The target was a bacterial DUF4160 domain-containing protein.

Target sequence: MPTVHREDGFNVIIYPNDHLPSHVHVIKGGGQVIIKLGSETEPPSLSQVYGDISNKEVVKALKIVATHQLKLITAWRTIHG

Starting nanobody, numbered sequentially along the chain: EVQLVESGGGVVQPGGSLRLSCAASGFTLSNQFLYWYRQAAGIERELIASIFSEDDTDYVDSVKGRFTISRDNSENTMYLQMNSLRAEDTGLYYCAADVRPGRGSGEYETYWGQGTLVTVSS

All structures and binding changes described here were computed predictions, not experimental observations.

Round 1 introduced G106N in CDR3, and the modelled interface improved. Gly106 had made no consistent contact, whereas Asn106 formed a backbone-to-backbone hydrogen bond with target Val49 and rested against target Tyr50. Replacing flexible glycine may have steadied the loop enough to outweigh a lost hydrogen bond between binder Glu107 and target Ser47. This design became the current lead.

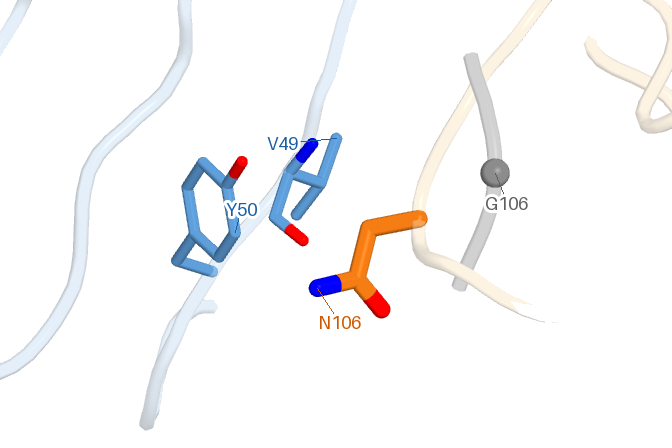
G106N beside target Val49 and Tyr50, with the old binder overlaid on the new pose (old side chain gray, new orange, target residues blue). Throughout, dashed lines are the polar contacts of just the one model drawn; a bond that most other predictions lack is treated as absent in the text.

In round 2, the CDR3 edits D98Y and Y108I were predicted to impair binding severely. Binder Asp98 had touched target Leu46, while binder Tyr108 had covered target Leu46, Ser47 and Val49. The variant could not be placed reliably. Crowding at 98 and loss of the ring at 108 were both plausible causes.

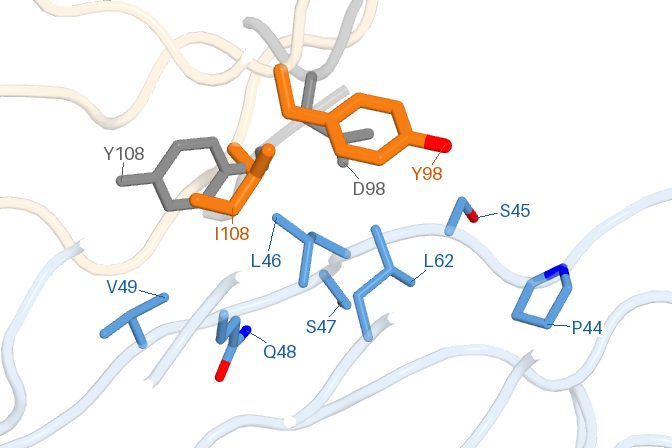
D98Y and Y108I near target Pro44 through Val49 and Leu62.

Round 3 paired S53N in CDR2 with D98S in CDR3 and was expected to enhance affinity. Position 53 made no stable contact before or after, and Ser98 kept the contact with target Leu46. A small neutral residue may suit that hydrophobic neighbor better than a charged one, though neither edit was tested alone. Both entered the current lead.

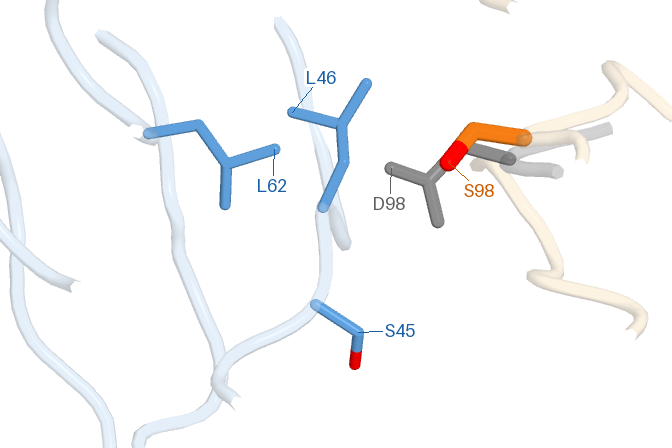
D98S with target Ser45, Leu46 and Leu62.

N106H, in round 4, left predicted binding essentially unchanged. His106 preserved the backbone pairing with target Val49 and the contact with target Tyr50. It added another hydrogen bond to the Val49 backbone, and binder Ser50 met target Val59, but these brought no clear benefit. Asn106 stayed.

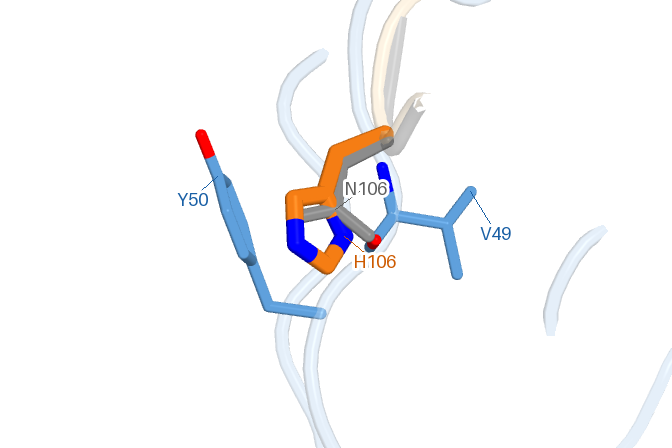
N106H next to target Val49 and Tyr50.

With D56Y and S98V in round 5, the modelled interface deteriorated sharply. The edits removed the CDR2 carboxylate that had formed a salt bridge with target Lys56 and put a branched side chain where serine had met target Leu46. No dependable pose emerged, so lost charge pairing could not be distinguished from poor fit.

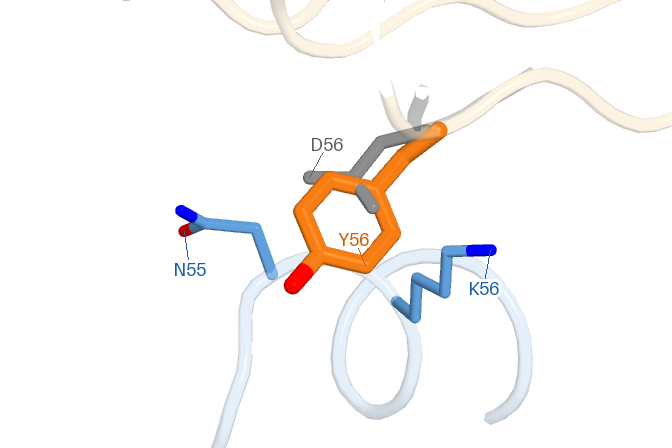
D56Y near target Asn55 and Lys56, with the variant overlaid on the earlier pose.

Round 6 combined F33L in CDR1 with T110S in CDR3, and expected affinity held level. Phe33 had spanned target Leu46, Asn55, Val58 and Val59; leucine reached only Val59. Ser110 still touched target Ser45 and gained a hydrogen bond to the Leu46 backbone. In the binder framework, Glu44 met target Thr67, and Arg45 hydrogen-bonded to the backbones of target Ser39 and Glu40. These gains may have offset the lost ring. Neither edit was kept.

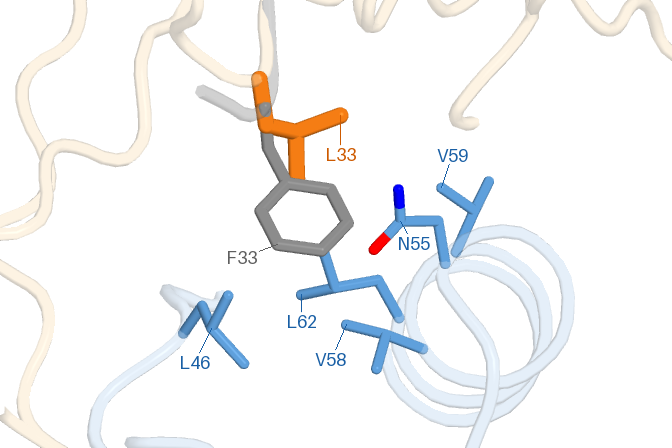
F33L among target Leu46, Asn55, Val58, Val59 and Leu62.

F33L returned alongside Y108F in round 7, a pair predicted to impair binding. Leu33 again reached only target Val59. Phe108 kept the tyrosine's contacts with target Leu46 and Val49 and its backbone hydrogen bond with target Ser47, against which it now also packed. The cost could have come from reduced coverage at 33, the missing hydroxyl at 108, or both.

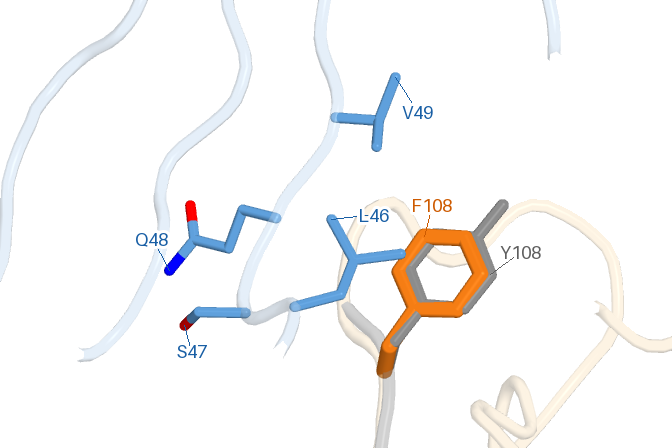
Y108F along target Leu46, Ser47, Gln48 and Val49.

Round 8 tested Y108E alone, which was expected to reduce affinity greatly. Binder Tyr108 had lain against target Leu46 and Val49, and with glutamate there the complex had no trustworthy arrangement. A carboxylate was probably a poor substitute for an aromatic ring on this hydrophobic stretch of strand.

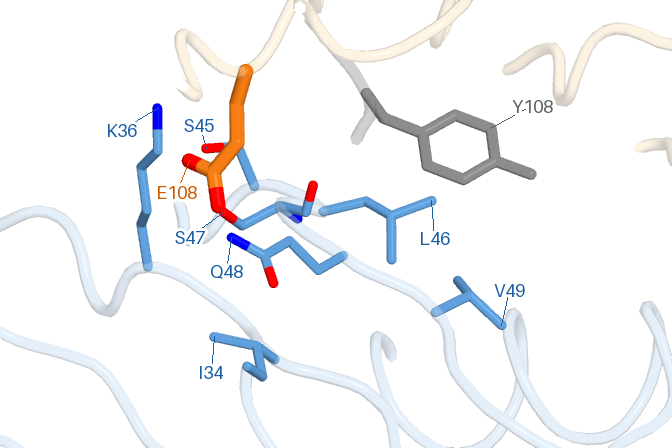
Y108E overlaid on the earlier pose, with target Ile34, Lys36 and Ser45 through Val49.

After F52S in round 9, the modelled interface was about as good as before. Serine maintained this CDR2 position's contact with target Asn55, while binder Asn53 gained a hydrogen bond to that residue and binder Ser50 touched target Val59. The ring seemed dispensable, perhaps because its neighbors compensated, but the current lead retained Phe52.

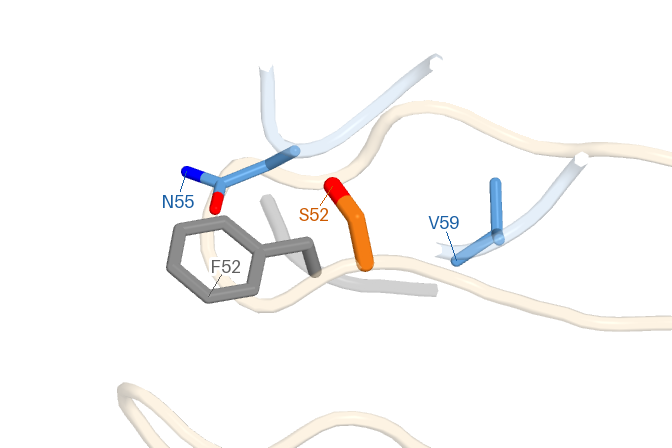
F52S beside target Asn55 and Val59.

Round 10 brought F52W and N106S, with no appreciable change in predicted binding. Trp52 extended beyond target Asn55 to Lys56 and Val59, and binder Asn53 hydrogen-bonded to Asn55. Ser106 preserved the contacts with target Val49 and Tyr50, consistent with a backbone interaction that accepts several side chains. Neither edit was carried forward.

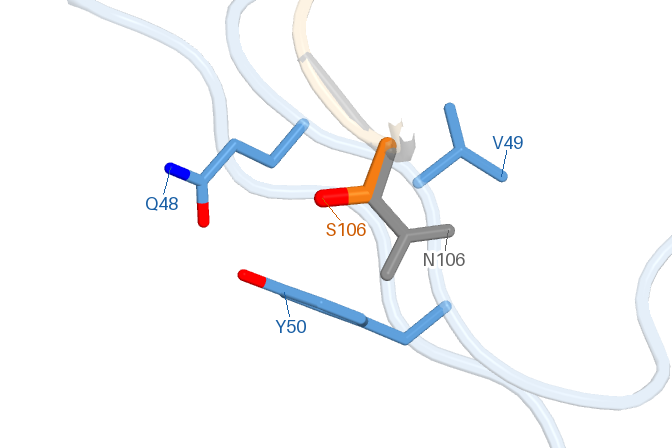
N106S with target Gln48, Val49 and Tyr50.

F33S and Y108F, in round 11, were predicted to impair binding heavily. No convincing pose was found, leaving the new contacts unknown. The drop exceeded that of round 7, which also carried Phe108, suggesting that small, polar serine replaced Phe33 even less well than leucine against target Leu46, Val58 and Val59.

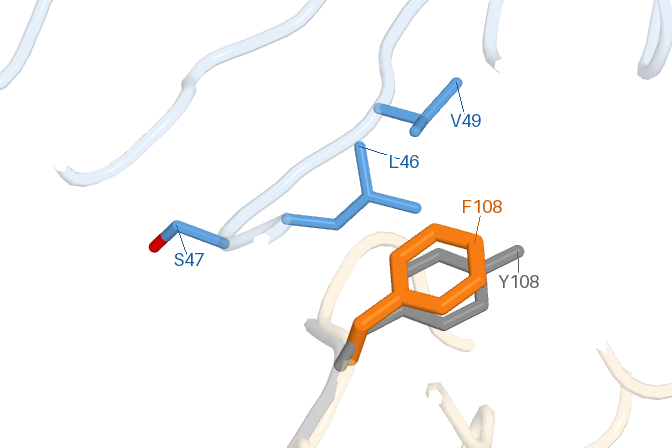
Y108F near target Leu46, Ser47 and Val49.

In round 12, the CDR2 edits F52L and D55Y made the modelled interface deteriorate. Leu52 touched target Lys56 and Val59 as well as Asn55. Binder Asp55 had only grazed Lys56, and Tyr55 found no lasting partner. Losing a negative charge near that lysine may have mattered, but the contacts gave no firm explanation.

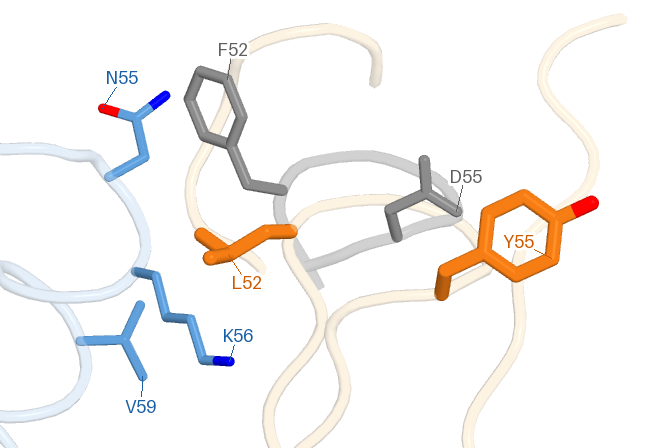
F52L and D55Y with target Asn55, Lys56 and Val59.

Round 13 tried Y35L in CDR1, and affinity was expected to fall. Leucine still contacted target Leu62, and binder Ser50 and Val60 gained contacts with target Val59 and Lys63, respectively. These changes did not account for the decline; tyrosine may simply have fitted the helix surface better.

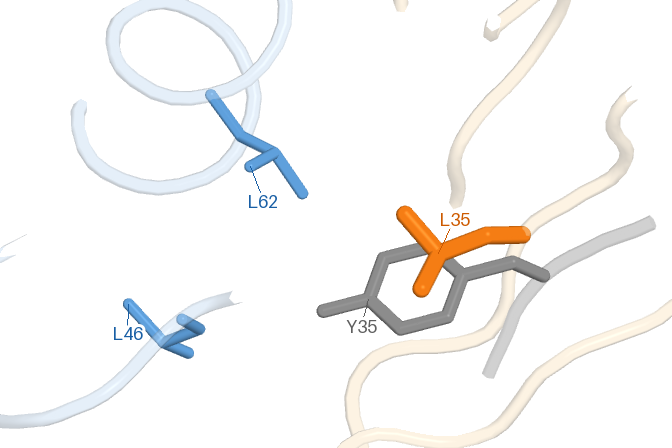
Y35L beside target Leu46 and Leu62.

The CDR3 edits G104N and E107R were predicted to improve binding in round 14. Neither residue at 104 engaged the target steadily, and Arg107 lay against target Gln48 as glutamate had. With the contacts unchanged, reduced loop flexibility or more favorable electrostatics remained only possibilities. Both edits joined the current lead.

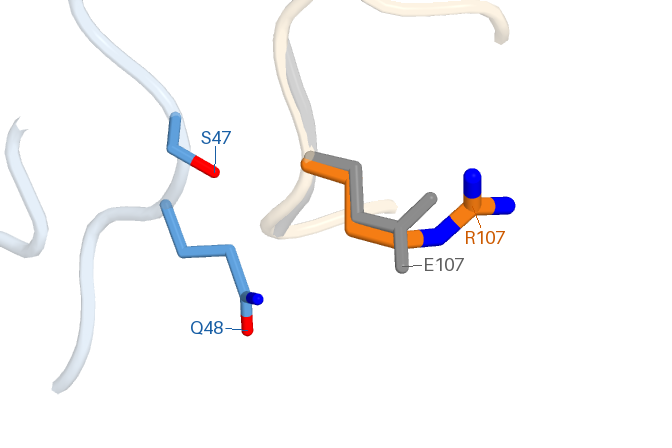
E107R next to target Ser47 and Gln48.

Round 15 made Q32R in CDR1 and E109Y in CDR3, and the modelled interface deteriorated substantially. Position 32 had no regular partner in either form. Tyr109 gave up the glutamate's salt bridge with target Lys36 without replacing it, and the bridge from binder Asp56 to target Lys56 also vanished. New packing of binder Leu47 on target Leu62 and binder Tyr108 on target Ser47 apparently could not compensate, although Arg32 may have contributed too.

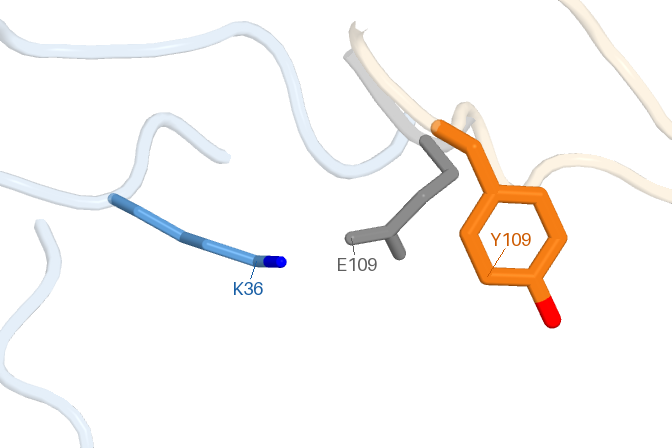
E109Y with target Lys36.

R107H, in round 16, made little difference to expected affinity. Histidine leaned on target Gln48 just as arginine had, suggesting that this position did not specifically need arginine. The current lead kept Arg107.

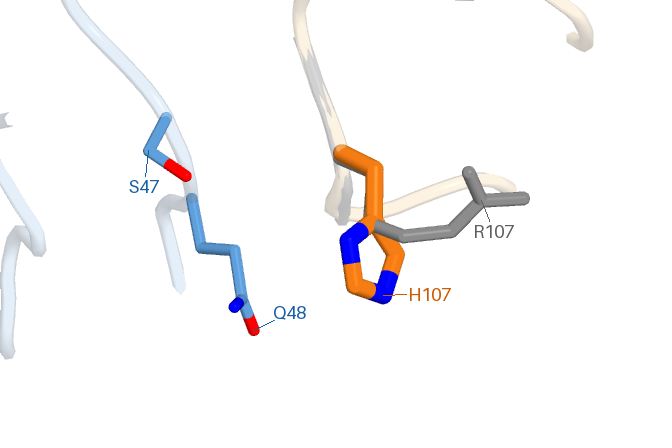
R107H beside target Ser47 and Gln48.

Round 17 isolated Y108F, which was predicted to impair binding. Phe108 retained the contacts with target Leu46 and Val49 and the backbone bond to target Ser47, and added packing on that serine. Elsewhere, binder Asp56 lost its salt bridge with target Lys56. The tyrosine hydroxyl therefore appeared useful, though the local contacts did not show why.

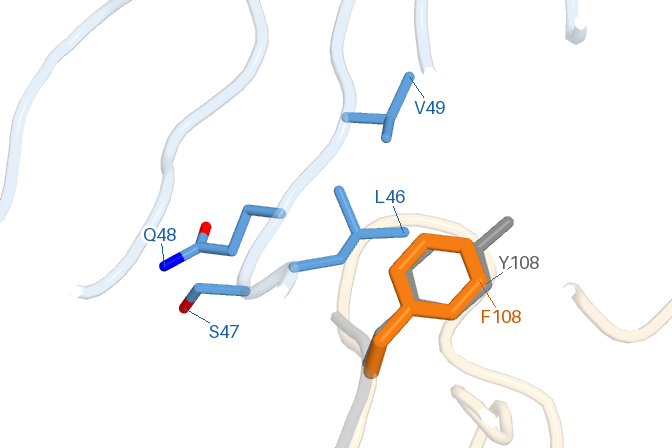
Y108F against target Leu46 through Val49.

The best design overall came from round 14 and carried S53N, D98S, G104N, G106N and E107R. It was predicted to bind far better than the starting nanobody, with moderate confidence in its modelled interface.

Final sequence: EVQLVESGGGVVQPGGSLRLSCAASGFTLSNQFLYWYRQAAGIERELIASIFNEDDTDYVDSVKGRFTISRDNSENTMYLQMNSLRAEDTGLYYCAASVRPGRNSNRYETYWGQGTLVTVSS

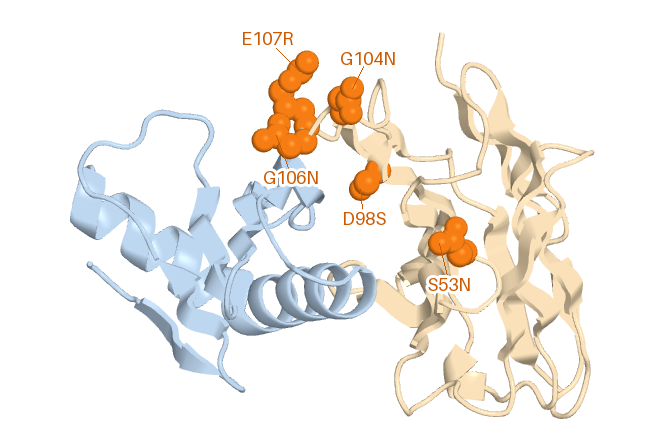
The final complex, with the target pale blue, the binder pale orange and side chains that differ from the start as orange spheres.

Overall, the predictions favored aromatic side chains over the target's hydrophobic surface: binder Phe33 across target Leu46, Val58 and Val59, binder Tyr35 on target Leu62, and binder Tyr108 on target Leu46 and Val49. They also favored CDR3 backbone pairing from positions 106 and 108 to target Val49 and Ser47. At 106, asparagine outperformed glycine, and histidine or serine appeared acceptable. Small, neutral serine seemed to suit 98, although it was only introduced with another edit.

Around this core, acidic binder residues Asp56, Asp58 and Glu109 paired with target Lys56, Lys63 and Lys36, respectively, while framework Tyr37, Arg45 and Trp112 met target Pro43. Asp58 and those framework residues were never varied. Binder positions 52 and 107 tolerated some variety, and extra contacts alone did not ensure better predicted binding. The predictions argued against shrinking the aromatics at 33 and 35 or replacing Tyr108, even with phenylalanine. On the less direct evidence of paired edits, they also argued against bulky or branched hydrophobic residues at 98 and against removing the acids that faced the target's lysines.